Substitutions in a minibinder against a Demequina MogA/MoaB protein

The target is a Demequina protein of the MogA/MoaB family, associated with molybdenum cofactor biosynthesis. The site centers on a helix, with neighboring loops and strands, and the binder is a helical protein of 71 residues.

Target sequence: MSDELHDVLCSVITVSDRASRGERKDTSGKAIADALKSVGADVEHTVVSDGVDSVLGALRASTATGARVVITTGGTGIAPRDFTPEATASIIARPIPGIPEMLRRVSGESVPTAALSRGIAGVTGGPINAIIINLPGSLDSAKAGIETILPLLPHMLSQLDGGDH

Starting binder: MDKYYEFAVENFGGKTANELFEILMDLYEELKKEYGEDITPRDVLSLSNPSEYARKYIAVLELLKRKAAAA

Folding the sequences together gives this model.
Amino acid sequence: MSDELHDVLCSVITVSDRASRGERKDTSGKAIADALKSVGADVEHTVVSDGVDSVLGALRASTATGARVVITTGGTGIAPRDFTPEATASIIARPIPGIPEMLRRVSGESVPTAALSRGIAGVTGGPINAIIINLPGSLDSAKAGIETILPLLPHMLSQLDGGDH
Amino acid sequence: MDKYYEFAVENFGGKTANELFEILMDLYEELKKEYGEDITPRDVLSLSNPSEYARKYIAVLELLKRKAAAA
Repeated sequence: MSDELHDVLCSVITVSDRASRGERKDTSGKAIADALKSVGADVEHTVVSDGVDSVLGALRASTATGARVVITTGGTGIAPRDFTPEATASIIARPIPGIPEMLRRVSGESVPTAALSRGIAGVTGGPINAIIINLPGSLDSAKAGIETILPLLPHMLSQLDGGDH
Repeated sequence: MDKYYEFAVENFGGKTANELFEILMDLYEELKKEYGEDITPRDVLSLSNPSEYARKYIAVLELLKRKAAAA
């Protein structure tokens, strides 16, 4: 997988009140960004507060900037300000439920609380058709998550581009 | 970018974020007609002499980004 995402713009969005205020290092977002870069992607990495408006704003901006792949980390649990799945659902035209199911199954083999993740995935549709995938916010979960989905991304992009290109 | 933001506020400041995003999708369809089906949003943002549609795209995107940062 050394350059499978060459020249693909990917967006990494960290969703964390504390990280957005500079009160916590964003190690999860960095790990995801590094993984995408390791396979040739161009990566934009942003940090936003929890909440529907902040997350949806970042998702929209990433899509309109031209990101083909948008990965979020954080805001997927049941805490009071965890609304990343709701923001994501607002921009997804076609959900891909198998991705979050697989993420929960893989993580659930070693971390039973993976069952509490409400993360989703799908594609936005329309003229700028982007892939969006929610990952959990902890470093270990984010690393396991990106490792799980990374092999899928070239296949997904091929399908979005009509499979002939 | 301040001039793009000022233009966007003046002309699109009353729009919701959802409406701005839909405007961006419509503008991108026009940009594909103008520049060719292979133009990407990244290409649009890099144009040295952007057309009127491209300038609108850049401006509306800047407004959307600033609304997102304020949220």

All structures here are computed, and every effect on binding is judged from those models rather than measured. Each variant is compared with its parent, the best design so far.

Initially, the binder's second helix brings Asn18 and Phe21 to target Arg60, and Met25 and Tyr28 to the target loop bearing Pro127 and Ile128. In its third helix, Pro41 rests on that loop and Arg42 pairs with target Asp42. Its fourth helix follows the target helix from Gly57 to Thr65.

The N18E+A68Q+A71T variant's predicted binding parallels the parent's. Binder Glu18 lies against target Arg60 without the hydrogen bond that asparagine makes. Near the binder's end, Gln68 reaches target Ala58 as well as Gly57, while Thr71 loses Asp53 and only grazes Ser54. These gains and losses may cancel, and the parent stays.

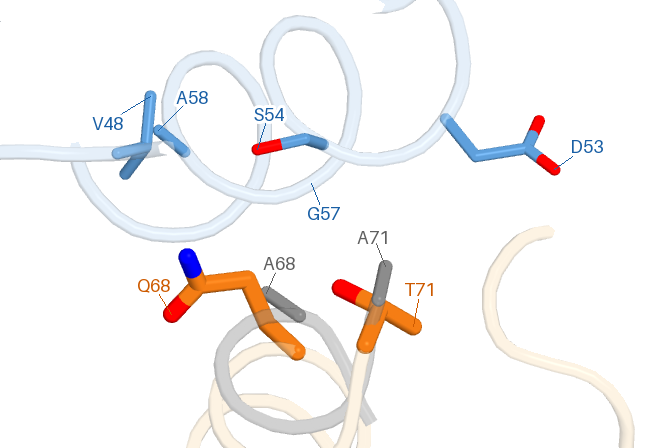
A68Q and A71T near target Asp53, Ser54, Gly57 and Ala58, with old side chains in gray, new ones in orange and target residues in blue. These views use one predicted model apiece and draw its polar contacts as dashes; the text goes by what most predictions agree on, which may be fewer bonds.

Predicted affinity following A17S+L24F+Y57D turns out far lower, and no reliable complex emerges. In the parent, binder Ala17 and Leu24 only brush the target, whereas Tyr57 hydrogen-bonds to the backbone of target Ala64. Aspartate cannot replace that hydroxyl donor, and phenylalanine may crowd position 24, but their effects cannot be separated.

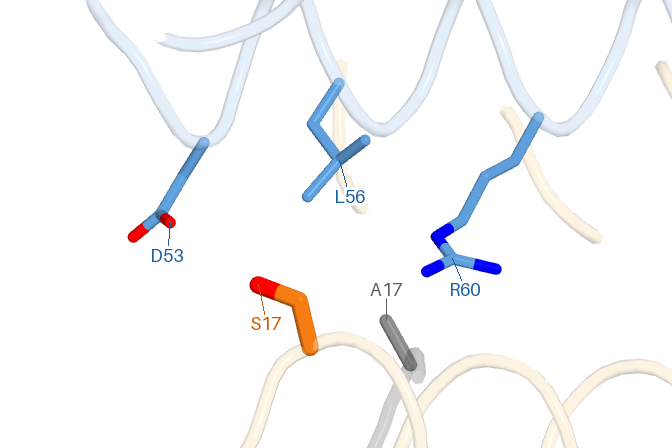
A17S beside target Asp53, Leu56 and Arg60.

K3E+F21Y+R55Q is predicted to stabilize the complex. Binder Tyr21 lies against target Arg60, Thr63 and Ile91, just as phenylalanine does. Positions 3 and 55, in the binder's first and fourth helices, give up positive charges but have no lasting contact with the target before or after. The contacts do not explain the gain. This variant becomes the parent.

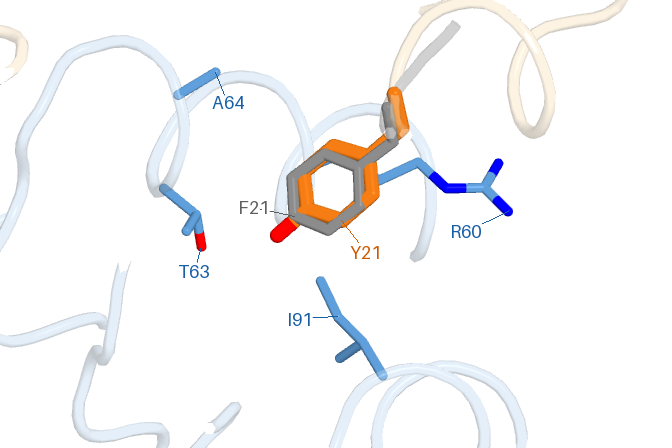
F21Y among target Arg60, Thr63, Ala64 and Ile91.

Modelled binding after E29Q+R42K+L64S is reduced. Binder Lys42 keeps a hydrogen bond to the backbone of target Asp7, but loses arginine's salt bridge to Asp42 and its packing on Leu9. The small Ser64 no longer covers target Arg60, and Gln29 hardly reaches Pro127. Binder Tyr21 also slips off target Thr63 and Ile91, and new contacts from binder Asn18 and Pro41 apparently do not compensate.

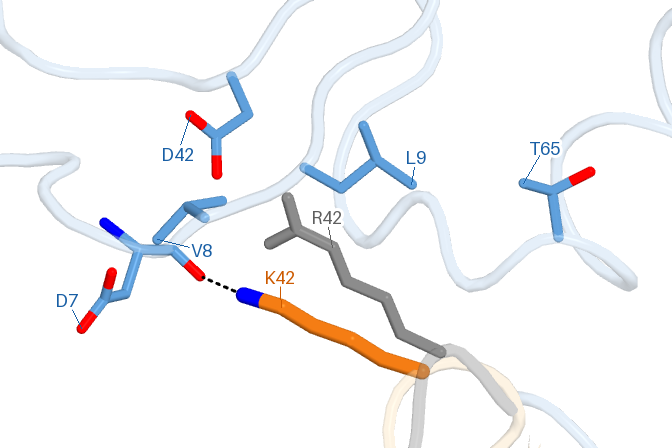
R42K near target Asp7, Leu9 and Asp42.

The Y21F variant outperforms the parent in predicted binding. The restored phenylalanine sits on target Arg60 and Ala64 instead of Arg60, Thr63 and Ile91. Binder Leu61 and Leu64 both gain contact with target Ala61, although Asn18 and Glu29 lose some packing. Removing the hydroxyl may let the helices settle together more snugly. This is the new parent, and it retains K3E and R55Q.

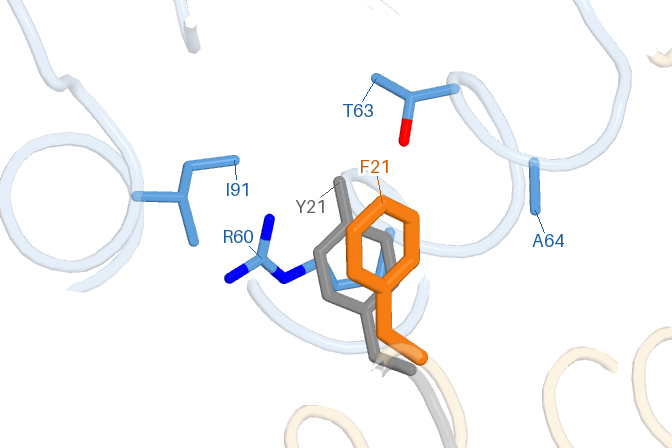
Y21F with target Arg60, Thr63, Ala64 and Ile91.

Computed affinity following N18D is essentially unchanged. The hydrogen bond from binder Asn18 to target Arg60 becomes a salt bridge. A charge pair need not beat a neutral bond, perhaps because the charges must shed water to meet. The parent keeps asparagine.

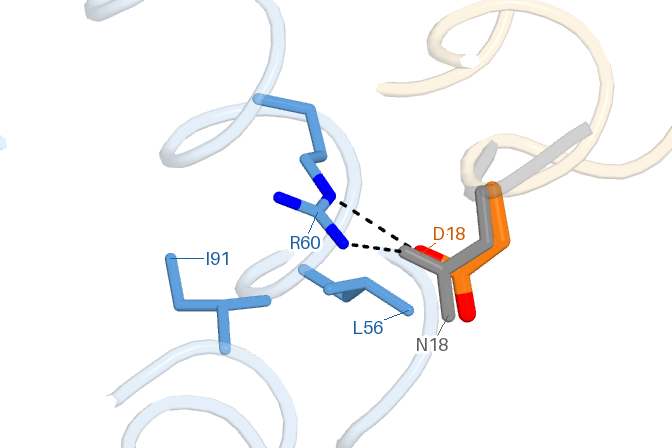
N18D near target Leu56, Arg60 and Ile91.

F21P+L64D+A68T is predicted to destabilize the complex severely, leaving no dependable binding geometry. In the parent, binder Phe21 and Leu64 both press on target Arg60, and Ala68 sits against Gly57. The variant strips two hydrophobic side chains from this patch and puts proline within a helix, any of which could contribute.

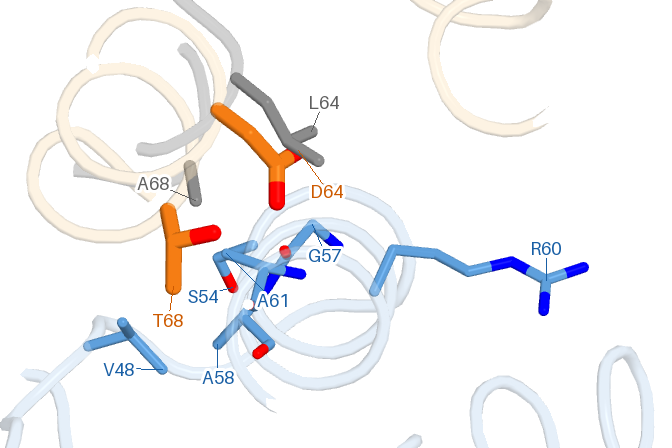
L64D and A68T overlaid on the parent's pose, near target Gly57, Ala58, Arg60 and Ala61.

Predicted binding after F21D+P41F+L45S is greatly reduced. Binder Asp21 forms a salt bridge with target Arg60 but leaves Ala64. Phe41 meets target Thr65 instead of Gly66 and Ile128, and Ser45 loses leucine's hold on Thr65. Elsewhere, binder Met25 loses Ile128 and Arg42 loses its bond to the Asp7 backbone. One new charge pair seems a poor exchange for so much fit.

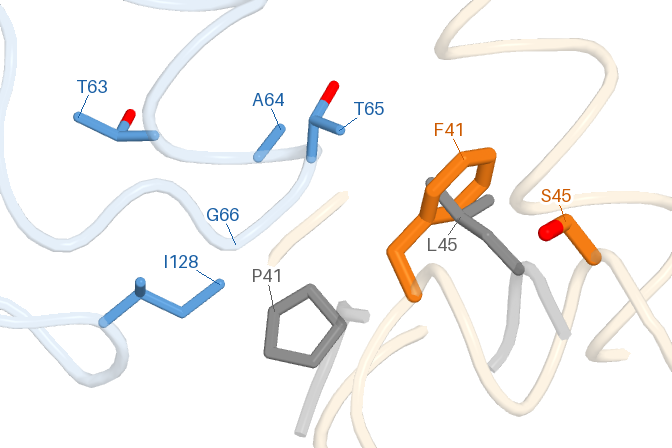
P41F and L45S near target Ala64, Thr65, Gly66 and Ile128.

The L24Q+Y57N+L61S variant falls far below the parent in predicted binding and cannot be placed reliably on the target. The parent's Leu61 covers target Ala61, Ala64 and Thr65, while its Tyr57 both bonds to and rests on Ala64, which Leu24 grazes. Polar replacements probably leave these small target residues poorly covered and may also loosen the binder's core.

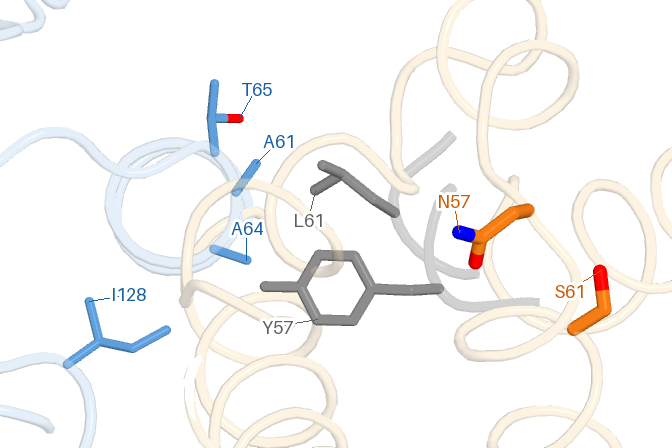
Y57N and L61S overlaid on the parent's pose, beside target Ala61, Ala64, Thr65 and Ile128.

Modelled affinity following E29A+R42K+L64Q comes out lower. Binder Gln64 preserves the contacts with target Arg60 and Ala61, and Ala29 gives up only a faint touch on Pro127. This time Lys42 keeps the salt bridge to target Asp42 but loses the Asp7 backbone bond and the packing on Leu9. Across both lysine variants, the single amino group seems unable to do everything arginine's broad guanidinium does.

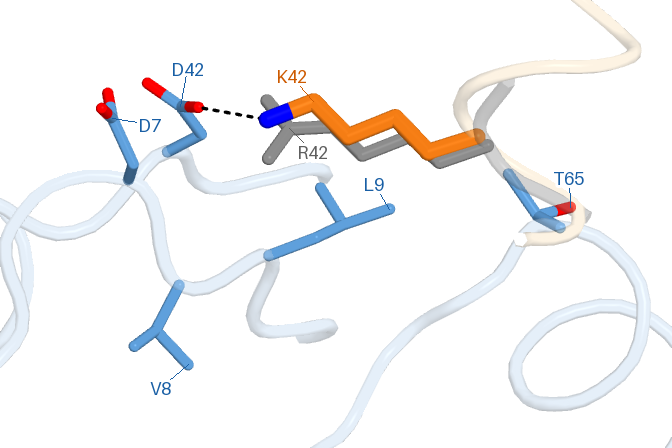
R42K with target Asp7, Leu9 and Asp42.

N18D+F21Y+R42P strongly destabilizes the predicted complex. Binder Pro42 touches target Gly66 and abandons Asp7, Leu9 and Asp42. Asp18 again pairs with target Arg60, while Tyr21 trades Ala64 for Ile91, and both binder leucines on target Ala61 withdraw. N18D alone is neutral and the earlier comparison favors phenylalanine over tyrosine, so F21Y and R42P are the likely causes.

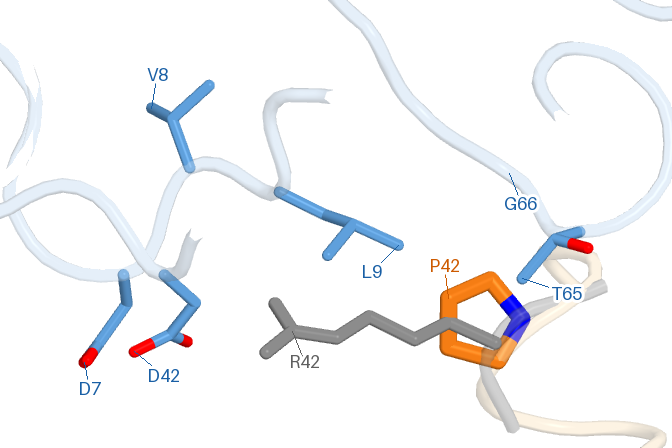
R42P near target Asp7, Leu9, Asp42 and Gly66.

Expected binding after P41F alone is sharply reduced. Binder Phe41 keeps proline's contacts with target Gly66 and Ile128 and adds Ala64, but binder Tyr28 loses both Pro127 and Ile128. The bulky ring appears to displace its neighbor from the target loop. A substitution can gain contacts of its own while costing the interface more elsewhere.

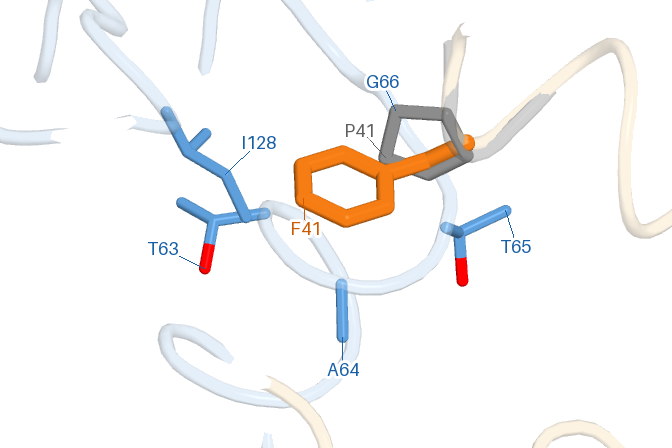
P41F among target Ala64, Thr65, Gly66 and Ile128.

The N18I+M25F+P41S variant is predicted to underperform the parent by a wide margin, with no trustworthy arrangement of the two proteins. Isoleucine cannot make binder Asn18's side-chain hydrogen bond to target Arg60. The other substitutions alter two residues that meet target Ile128, replacing flexible methionine with a rigid ring and proline with polar serine. Which matters most is unresolved.

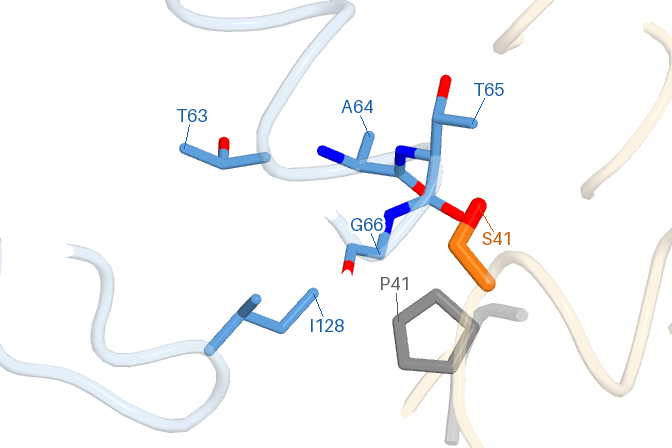
P41S overlaid on the parent's pose, near target Thr65, Gly66 and Ile128.

Predicted affinity following Y28L+R42A+L45Q drops steeply. Binder Leu28 still reaches target Pro127 but not Ile128, and Ala42 is too short for any of arginine's interactions. Gln45 exchanges packing on target Thr65 for a hydrogen bond to its backbone, which seemingly cannot offset the losses.

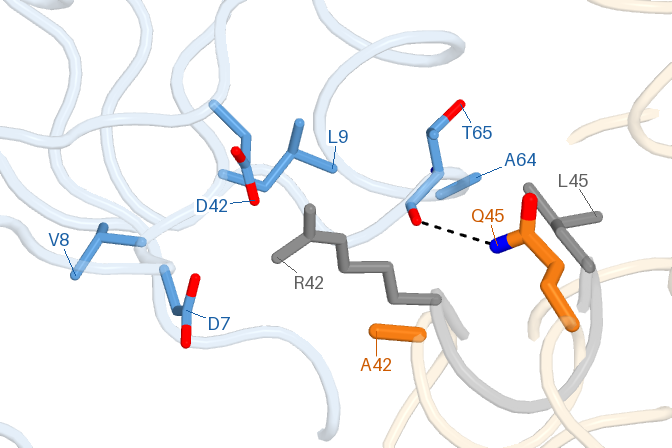
R42A and L45Q near target Asp7, Leu9, Asp42 and Thr65.

F21R is computed to destabilize the complex greatly, and no convincing bound structure results. The parent's ring lies on target Arg60 and Ala64. Arginine here would bring a positive charge next to that of Arg60 and remove a flat nonpolar surface, both plausible reasons for the loss.

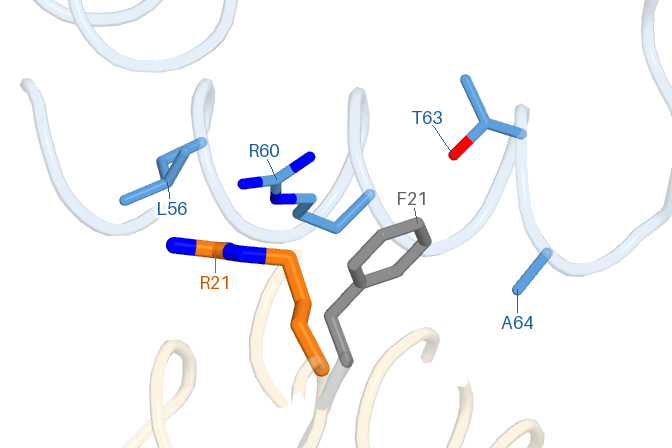
F21R overlaid on the parent's pose, beside target Leu56, Arg60, Thr63 and Ala64.

Modelled binding after K65L is much reduced. Binder Lys65 only skims target Ala61 and Thr65, whereas leucine packs against Ala61. At the binder's tip, Ala71 loses target Asp53. These modest shifts do not readily explain so large a drop, but added hydrophobicity at this edge is not rewarded.

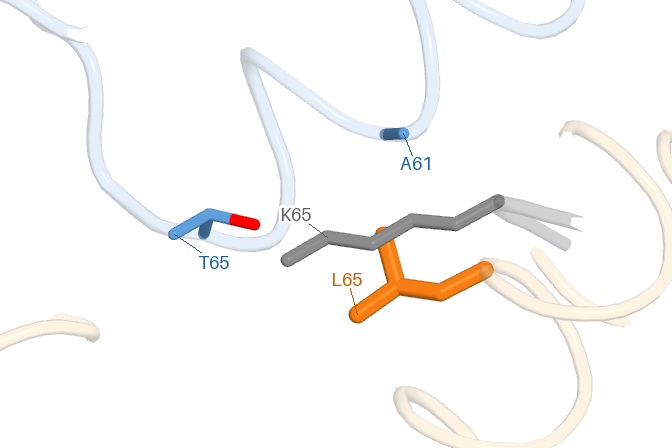
K65L next to target Ala61 and Thr65.

The F21P variant's predicted binding trails the parent's badly, and its position on the target is uncertain. Proline removes the ring that covers target Arg60 and Ala64, and it lacks the backbone hydrogen needed to continue the binder's second helix. This substitution alone could account for the result of the earlier combination containing it.

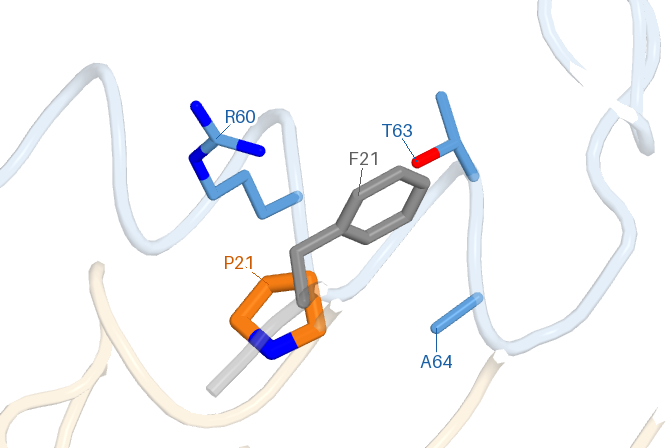
F21P near target Arg60, Thr63 and Ala64.

Computed affinity following R42V+L45M+K65E is far lower. Binder Val42 retains packing on target Leu9 but has no polar group for Asp7 or Asp42. Met45 fails to hold target Thr65, although binder Glu65 gains a hydrogen bond to it. Losing arginine's polar interactions is a likely contributor.

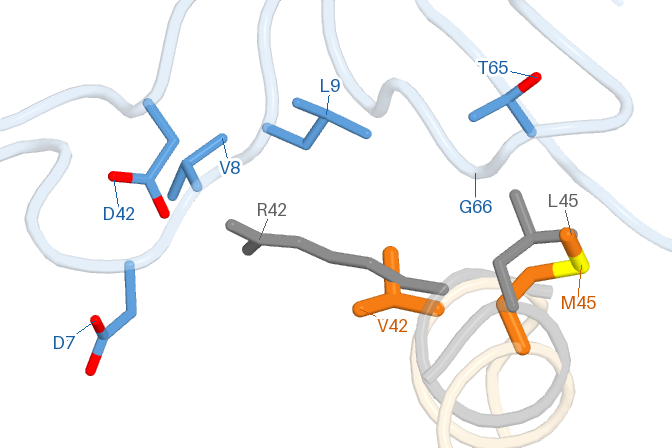
R42V and L45M near target Asp7, Leu9, Asp42 and Thr65.

The best design overall is the parent obtained with Y21F, whose modelled interface is confident and whose predicted binding is far better than the start's. It differs from the start only by K3E+R55Q. Neither residue holds a steady contact with the target and neither is tested alone, so an indirect effect through charge or the binder's fold is only a possibility.

Final binder: MDEYYEFAVENFGGKTANELFEILMDLYEELKKEYGEDITPRDVLSLSNPSEYAQKYIAVLELLKRKAAAA

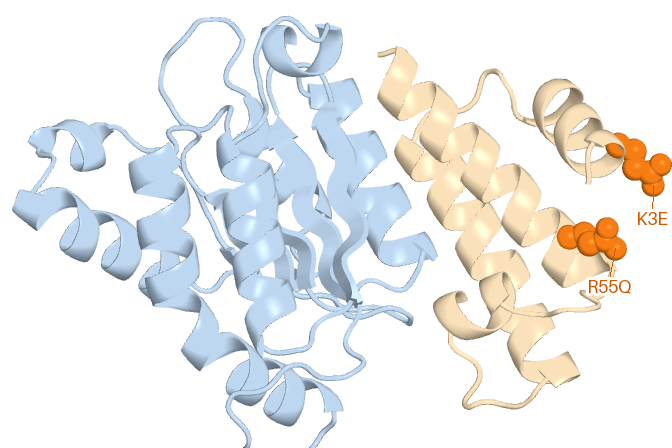
The final complex, with the target in pale blue, the binder in pale orange and the side chains that differ from the start as orange spheres.

Along the target helix, the predictions favor nonpolar cover for Arg60, Ala61, Ala64 and Thr65. Binder position 21 has the clearest preference: phenylalanine over tyrosine, with arginine and proline strongly disfavored. Leucines at binder positions 45, 61 and 64 and Tyr57, with its bond to the target backbone, complete this surface, though evidence for them comes only from combined substitutions. Binder position 18 accepts asparagine or aspartate as a partner for target Arg60.

At the target's Pro127 and Ile128 loop, the predictions favor a compact proline at binder position 41, leaving room for Met25 and Tyr28. They also favor arginine at binder position 42, which engages target Asp7, Leu9 and Asp42 together; every variant replacing it fares worse, though each carries other changes. The models suggest keeping Glu3 and Gln55 as a pair, and avoiding a bulky ring at 41, leucine at 65, and new polar contacts bought at the expense of existing packing.